The binder covers a largely helical surface of its target, where small and nonpolar side chains lie between a histidine-bearing loop, an arginine and a tyrosine. The target is a phospholipid transport system transporter-binding protein from Undibacterium, and the binder is a 94-residue minibinder that meets it with its second and third helices.

Target sequence: MYTVTGELSHDNANAVVAAGLSAIAAGQSAFDLSALTKIDSSAVAVMIAWQRQAIQKGVQLQFSGYSASLLSLLALYGLNEQFQLHTPERH

Starting binder: SKLSSEELKELLIKLIKKVKKKVKKKMKGEEAKGLLIELDIMLLIAEYIPNKKEDALFAIVKEVEDFVGKVTEEVDIEDEEIEEQLEKLKKSRN

The predicted pose of the binder on its target:
């Protein structure tokens, strides 16, 4: 599982993209977004960049730990069905 | 008179790309970096939104209009095509 670290902003979005691409290259496919505290369009753009690279490599990314704010923003852009968004199972 | 979802998406992508070129031409170094990153974010989202999701396209159109308006003013970009495309986007949200 790859845990996304650092504060995501437009200033560091490229670095956050690059770190995730390195994790995909190392064979990681489960991304934990729980450390992301500020949510804006840069978070969506970063996820798209990771997803594009994963598709090229035939890897299925799974995202977990996302906030309600991120889910709402993905839904606003019509992208919530384009990603595998893991929710905890409950009985 | 109204643009289709596909025409709207194409207009949006062309506008963002044109503004990026003007920013690169008018500005150099770190000053341009933040503007270009934001434009790339909008471009990537616009390219990824499914054509059939009109509400999603209109959401990103509004963000692009607001940001491009700020950029053209701050960078002092005078371009009739950019102004024309912005007007088309404004009319498409009616």
């Amino acid at each position: 599982m790859y845990t996304v670290t650092g504060e995501l902003s437009h200033d560091n979005a490229n670095a956050v993209v690059a770190a995730g691409l390195s994790a995909i290259a190392a064979g990681q496919s489960a991304f934990d977004l729980s450390a992301l505290t500020k949510i804006d369009s840069s978070a969506v753009a970063v996820m798209i960049a990771w997803q594009r690279q994963a598709i090229q490599k035939g890897v299925q990314l799974q995202f977990s730990g996302y906030s309600a704010s991120l889910l709402s923003l993905l839904a606003l852009y019509g992208l919530n069905e384009q990603f595998q968004l893991h929710t905890p199972e409950r009985h | 008179s109204k643009l289709s979802s596909e025409e709207l998406k194409e207009l949006l992508i062309k506008l963002i790309k044109k503004v990026k070129k003007k920013v690169k031409k008018k500005m150099k170094g770190e000053e341009a970096k933040g503007l270009l990153i934001e434009l790339d974010i909008m471009l990537l989202i616009a390219e990824y939104i499914p054509n059939k999701k009109e509400d999603a396209l209109f959401a990103i159109v509004k963000e692009v209009e607001d940001f491009v308006g700020k950029v053209t003013e701050e960078v002092d970009i005078e371009d009739e095509e950019i102004e024309e495309q912005l007007e088309k986007l404004k009319k498409s949200r009616n």

Every structure and binding verdict here comes from computation, not experiment. Each round mutates the best binder so far, called the template.

## Round 1

Problem: The binder gets aspartate in place of Glu38, valine in place of Leu44 and isoleucine in place of Tyr48, all on helix 2. Glu38 grazes target His10 and Ser41; Leu44 lies against target Ala45, Ile48, Ala49 and Arg52; Tyr48 meets target Ile48, Leu79 and Gln82. Would you regret ordering this variant?

Solution: Probably; predicted binding gets far worse. No reliable bound arrangement emerges. All three side chains shrink, so lost reach may be responsible.

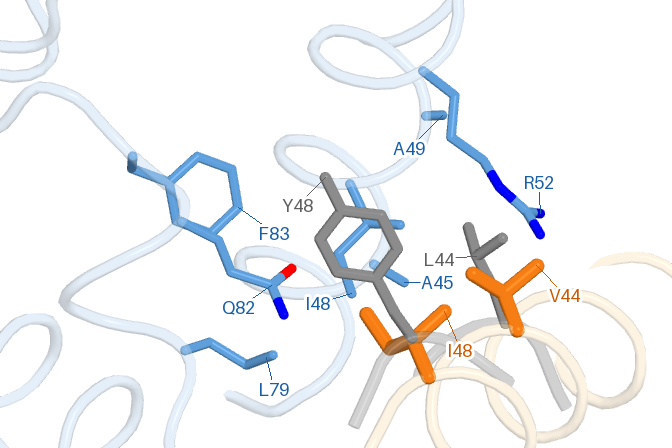
Isoleucine in place of Tyr48 and valine in place of Leu44, with old side chains gray, new ones orange, and target residues including Ile48, Arg52 and Leu79 blue. These views use one predicted model apiece and draw its polar contacts as dashes; the text goes by what most predictions agree on, which may be fewer bonds.

## Round 2

Problem: Leucine goes in place of Ile41, which contacts target His10, Ser41, Ser42 and Ala45, and histidine in place of Ile60, which meets target Tyr77 from helix 3. What does this do to affinity?

Solution: It lowers predicted affinity, and the binder's placement becomes uncertain. Polar histidine may suit the tyrosine ring less than isoleucine does, though neither mutation is tested alone.

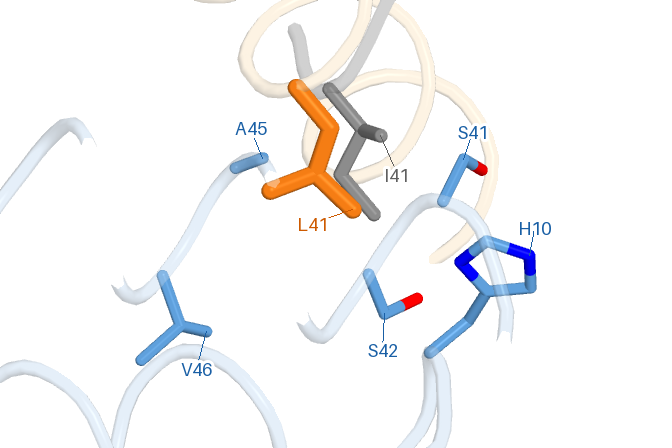
Leucine in place of Ile41, with target His10, Ser41, Ser42 and Ala45.

## Round 3

Problem: This variant has leucine in place of Ile45, arginine in place of Tyr48 and methionine in place of Glu63. Ile45, on helix 2, touches target Ser41, Val44 and Tyr77; Tyr48 covers target Ile48 and Leu79; Glu63, on helix 3, hydrogen-bonds to target Tyr77. How does it compare with the template?

Solution: It is predicted to bind far worse, with no trustworthy contacts to inspect. Methionine gives up the hydrogen-bonding carboxylate, and arginine brings positive charge near target Arg52; either could hurt.

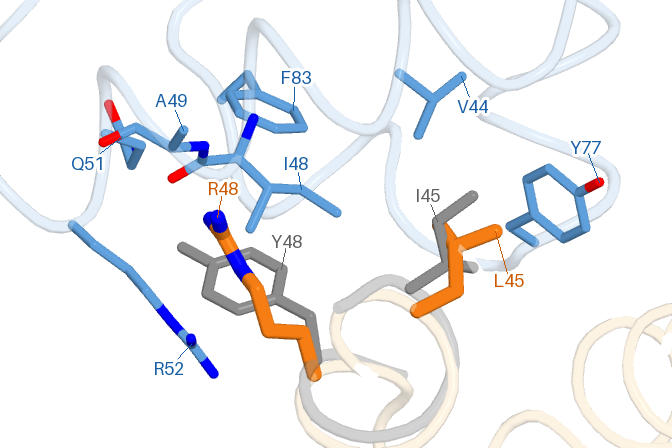
Arginine in place of Tyr48 and leucine in place of Ile45, overlaid on the template's pose beside target Ile48, Arg52 and Tyr77.

## Round 4

Problem: Arginine goes in place of Lys21, a helix 1 residue without lasting target contact, and leucine in place of Ile45, which rests on target Ser41, Val44 and Tyr77. Would you expect this to help the binder engage?

Solution: No, it is expected to hinder engagement, and the complex is poorly defined. Since position 21 lies off the interface, leucine's different branching among these neighbors is the likelier cause.

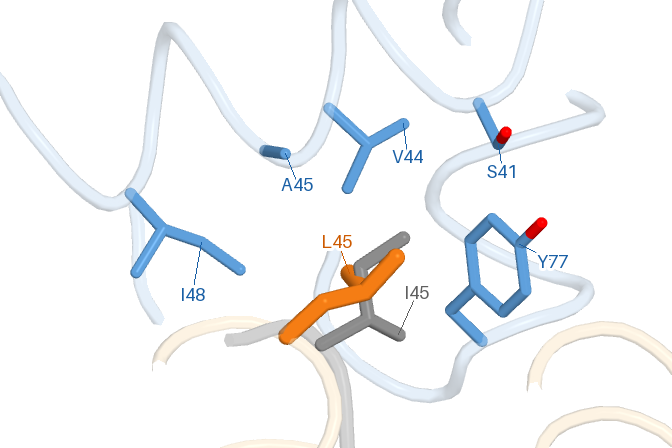
Leucine in place of Ile45, with target Ser41, Val44 and Tyr77.

## Round 5

Problem: The mutations are leucine in place of Ile45 and phenylalanine in place of Ile60. Both isoleucines touch target Tyr77, from different helices. Is this predicted to strengthen or weaken binding?

Solution: It is predicted to weaken it. The binder finds no convincing position. A rigid phenyl ring might crowd the tyrosine, but its effect cannot be separated from the leucine's.

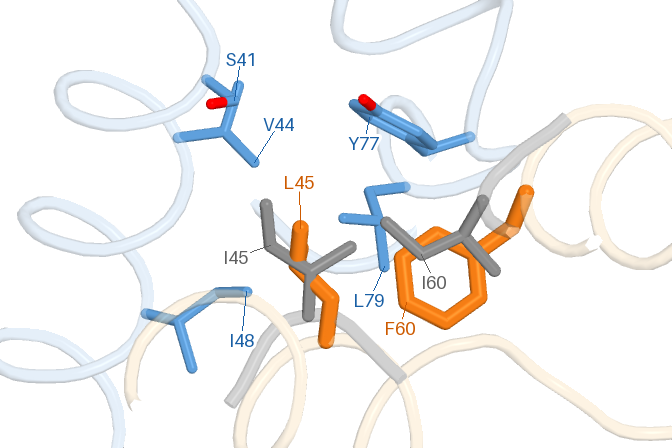
Leucine in place of Ile45 and phenylalanine in place of Ile60, near target Val44 and Tyr77.

## Round 6

Problem: Tyrosine goes in place of Ile41 and asparagine in place of Leu44, residues that together span the target from His10 across Ala45 to Arg52. True or false: this would favor binding.

Solution: False; it is predicted to disfavor binding, leaving the docking unresolved. A bulky ring and a polar amide may both fit the target's small nonpolar side chains poorly.

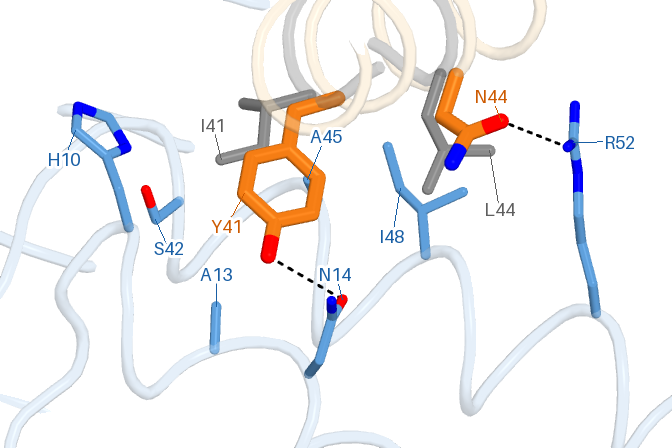
Tyrosine in place of Ile41 and asparagine in place of Leu44, with target His10, Ala45 and Arg52.

## Round 7

Problem: The binder takes serine in place of Gly34, leucine in place of Tyr48 and histidine in place of Glu63. Gly34, on helix 2, has no regular target partner; Tyr48 touches target Ile48, Leu79 and Gln82; Glu63 hydrogen-bonds to target Tyr77. Is this an order you would regret?

Solution: Probably; computed binding falls steeply, and no dependable complex forms. Losing the broad aromatic ring, the carboxylate or both is a plausible cause.

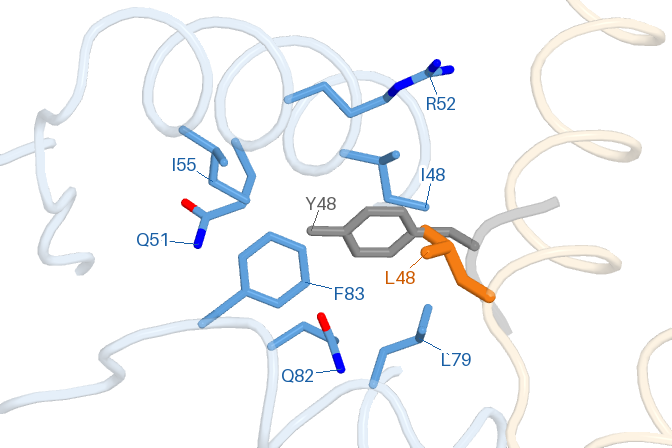
Leucine in place of Tyr48, with target Ile48, Leu79 and Gln82.

## Round 8

Problem: Valine goes in place of Glu38, which brushes target His10 and Ser41, and aspartate in place of Tyr48, which lies over target Ile48 and Leu79. What happens to affinity?

Solution: Predicted affinity drops sharply. The new contacts are uncertain, but a short, charged aspartate probably cannot cover nonpolar surface as tyrosine does.

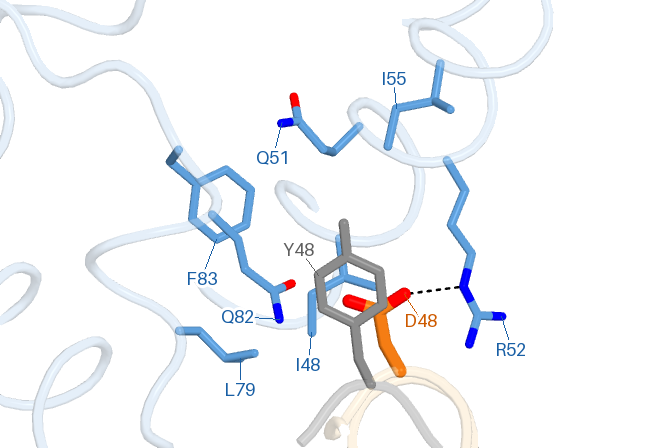
Aspartate in place of Tyr48, with target Ile48, Arg52 and Leu79.

## Round 9

Problem: This round puts phenylalanine in place of Ile45, asparagine in place of Lys53 and valine in place of Ala59. Ile45 meets target Ser41, Val44 and Tyr77; Lys53, in a loop, skims target Gly78; Ala59, on helix 3, touches target Leu76. How does the variant compare with the template?

Solution: Its modelled binding is much worse, without a settled orientation. Larger side chains at 45 and 59 may hold the two surfaces apart.

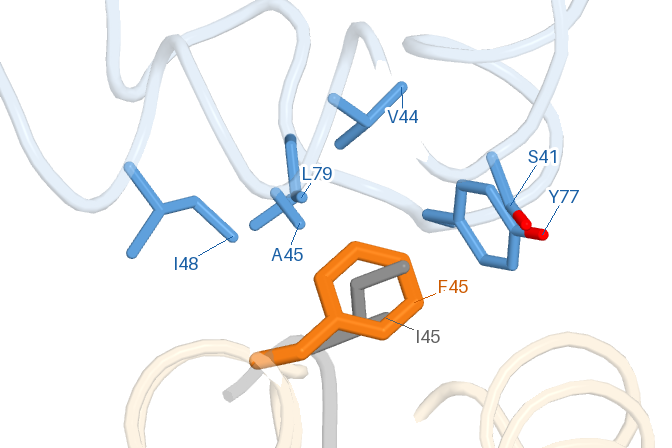
Phenylalanine in place of Ile45, with target Ser41, Val44 and Tyr77.

## Round 10

Problem: Leucine goes in place of both Ile45 and Ile60, which contact target Tyr77, and isoleucine in place of Leu57, a helix 3 residue with no consistent target contact. Would you expect this to help engagement?

Solution: No, predicted engagement suffers, and no clear binding mode appears. These swaps preserve size and nonpolar character, which suggests that side-chain shape matters.

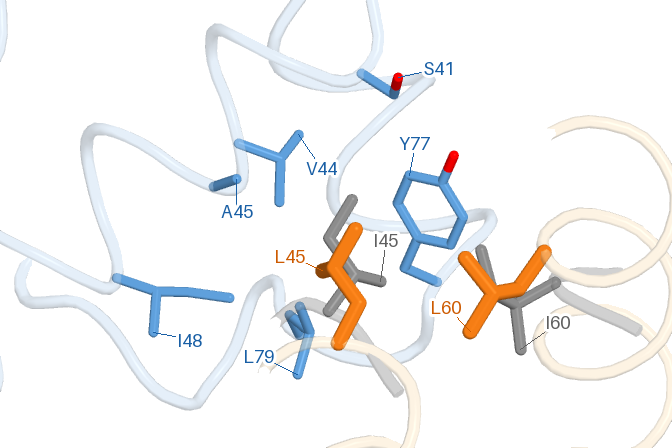
Leucine in place of both Ile45 and Ile60, near target Val44 and Tyr77.

## Round 11

Problem: Helix 2 receives glutamate in place of Leu44, alanine in place of Ile45 and isoleucine in place of Tyr48. The original trio covers a stretch including target Val44, Ala45, Ile48, Tyr77 and Leu79. Is binding predicted to strengthen or weaken?

Solution: It is predicted to weaken greatly, and the binder cannot be placed reliably. Any attraction between glutamate and target Arg52 presumably fails to repay the lost nonpolar packing.

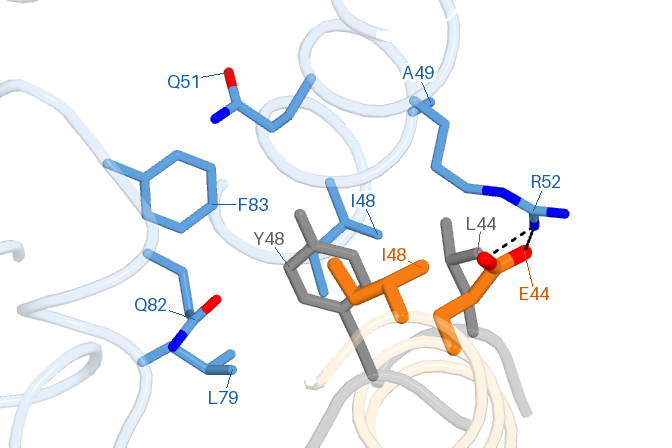
Glutamate in place of Leu44 and isoleucine in place of Tyr48, with target Ile48, Ala49 and Arg52.

## Round 12

Problem: The only mutation is leucine in place of Ile60, which leans on target Tyr77. True or false: this would favor binding.

Solution: False; predicted binding stays about the same, and the template is retained. Leucine touches the same tyrosine, so either side chain seems adequate. The loss in round 10 therefore probably involves the other mutations.

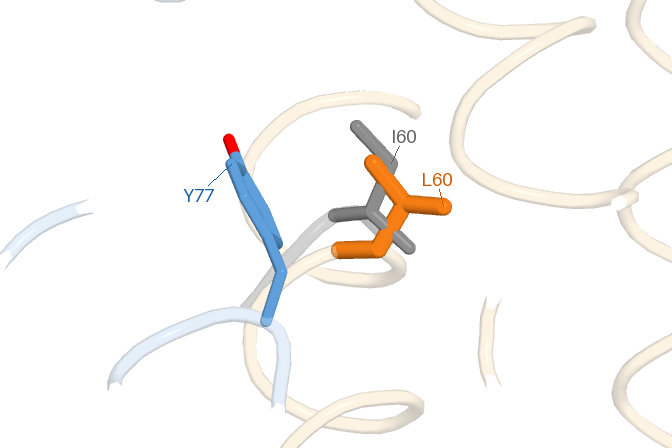
Leucine in place of Ile60, beside target Tyr77.

## Round 13

Problem: Asparagine goes in place of Glu38, in faint contact with target His10 and Ser41, and methionine in place of Ala56, which sits against target Tyr77 from helix 3. Would you regret ordering this pair?

Solution: Probably; predicted binding is far poorer, with no credible docked structure. A long methionine may not fit where alanine's methyl group meets the ring, though this pairing cannot establish that.

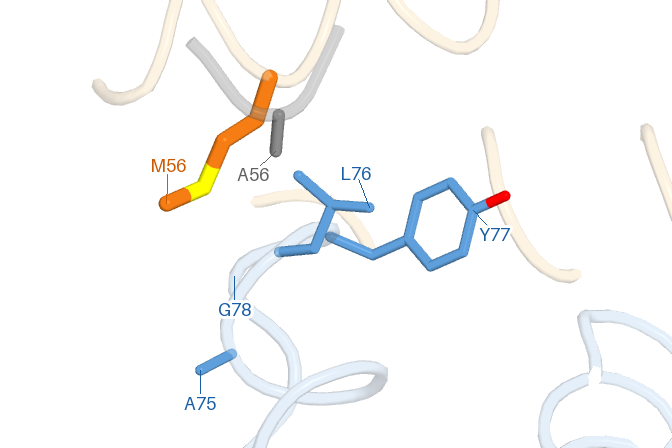
Methionine in place of Ala56, with target Leu76, Tyr77 and Gly78.

## Round 14

Problem: Serine goes in place of Ile45, a neighbor of target Val44 and Tyr77, and methionine in place of Glu47, which forms a salt bridge from helix 2 to target Arg52. What does this do to affinity?

Solution: It greatly lowers computed affinity, and the bound geometry is doubtful. Removing both a nonpolar contact and a charge pair likely costs too much.

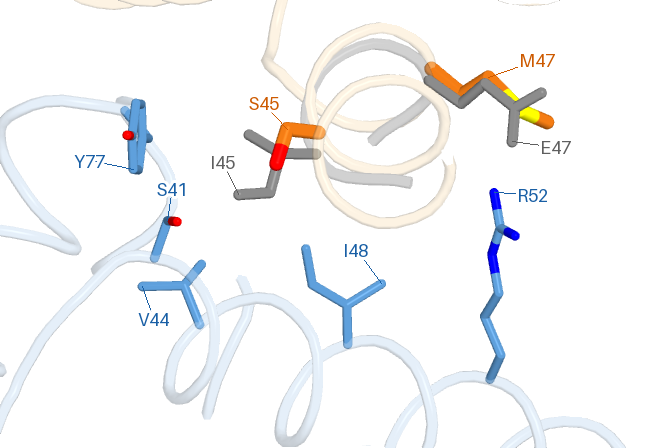
Serine in place of Ile45 and methionine in place of Glu47, superimposed on the template's pose near target Val44, Arg52 and Tyr77.

## Round 15

Problem: The binder gets asparagine in place of Glu38 and leucine in place of both Ile41 and Ile45. Glu38 grazes target His10 and Ser41; Ile41 touches target His10, Ser41, Ser42 and Ala45; Ile45 meets target Ser41, Val44 and Tyr77. How does it compare with the template?

Solution: It is predicted to bind better and becomes the template. Asn38 rests against target His10 and hydrogen-bonds to its backbone. Leu41 occupies a more nonpolar patch of target Val17, Ala45 and Val46, while Leu45 keeps the old partners and adds target Ala45.

Elsewhere, binder Ile37 gains target Asn14, binder Pro50 gains target Gly78, and binder Glu63 now hydrogen-bonds to target Ser41. Binder Leu44 loses target Ala45, and binder Tyr48 loses target Leu79 and Gln82. Each mutation has appeared in a losing variant, so they may work together by reseating the helix; none earns the credit alone.

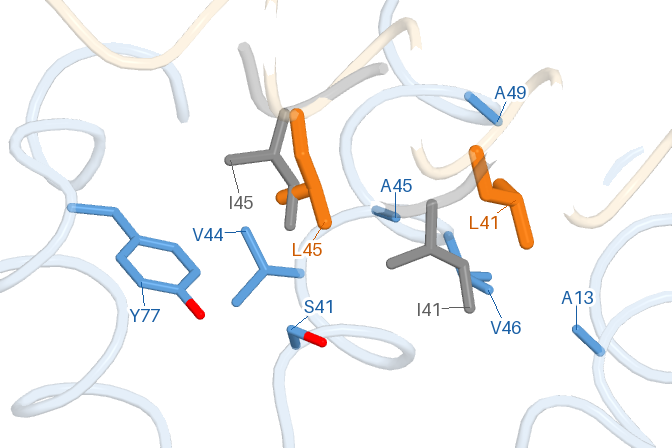
Leucine in place of both Ile45 and Ile41, with target Val44, Ala45, Val46 and Tyr77.

## Round 16

Problem: Threonine goes in place of Asn38, which hydrogen-bonds to the backbone of target His10, and isoleucine in place of Glu63, which hydrogen-bonds to target Ser41. Would you expect this to help the binder engage?

Solution: No, modelled engagement is far worse, and the interface is no longer well defined. Isoleucine's side chain cannot hydrogen-bond and threonine may be too short, so both polar links could be lost.

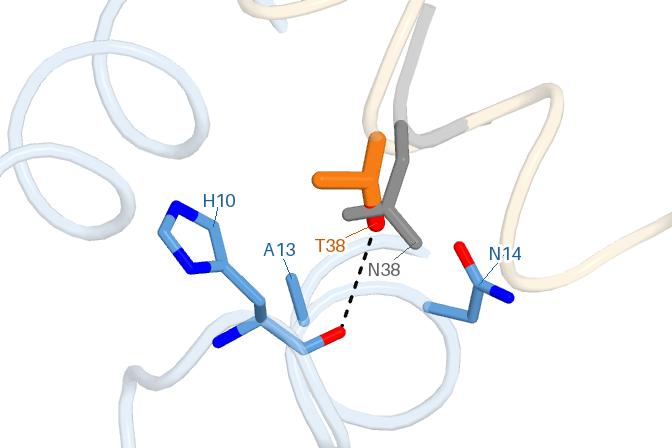
Threonine in place of Asn38, with target His10, Ala13 and Asn14.

## Round 17

Problem: Lysine goes in place of Gly34, which makes no sustained contact with the target. Is this predicted to strengthen or weaken binding?

Solution: It is predicted to strengthen it, and the mutation carries forward. Lys34 only brushes target Asp11 and Asn14, so contacts explain little. Attraction to the aspartate may contribute, as may lysine's greater tendency than glycine to form a helix.

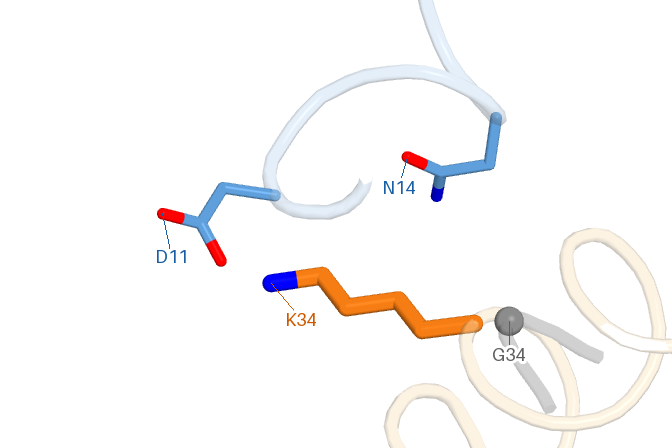
Lysine in place of Gly34, with target Asp11 and Asn14.

## Round 18

Problem: Valine goes in place of Ile37, which touches target Asn14 from helix 2, and lysine in place of Glu74, on helix 3 without a stable target contact. True or false: this would favor binding.

Solution: True; predicted binding improves, and both mutations are kept. Val37 still touches target Asn14, and Lys74 finds no regular partner. Binder Lys34 now settles against target Asp11, and binder Phe67 against target His10. A small shift in fit may be responsible, but the mutated residues' own contacts do not explain the gain.

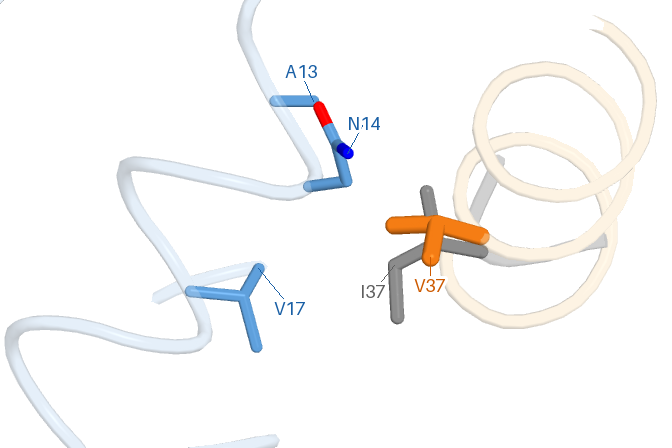
Valine in place of Ile37, with target Ala13, Asn14 and Val17.

## What the target wants

The best design is the round 18 variant, predicted to bind far better than the start through a confidently modelled interface. It carries the new residues Lys34, Val37, Asn38, Leu41, Leu45 and Lys74.

Final binder: SKLSSEELKELLIKLIKKVKKKVKKKMKGEEAKKLLVNLDLMLLLAEYIPNKKEDALFAIVKEVEDFVGKVTEKVDIEDEEIEEQLEKLKKSRN

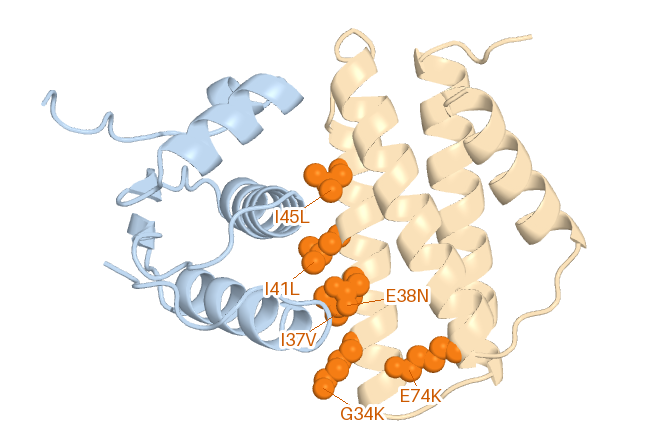
The whole final complex, with the target pale blue, the binder pale orange and side chains that differ from the start as orange spheres.

The predictions favor a nonpolar ridge on binder helix 2: leucines at 41, 44 and 45 over the target surface around Val44, Ala45 and Ile48, with binder Tyr48 against target Ile48 and Arg52. The leucines at 41 and 45 are favored as a set with Asn38. Around target Tyr77, the predictions support binder Ile49, a small Ala56, and isoleucine or leucine at 60.

At the edge, they favor polar partners: binder Asn38 for the backbone of target His10, Glu63 for target Ser41, and Lys34 near target Asp11. They argue against replacing binder Tyr48, putting small or polar residues at 44 or 45, adding aromatic bulk at 41, 45 or 60, enlarging 56 or 59, and removing Glu63. These cautions come from combined mutations, so the cost of each alone remains an inference.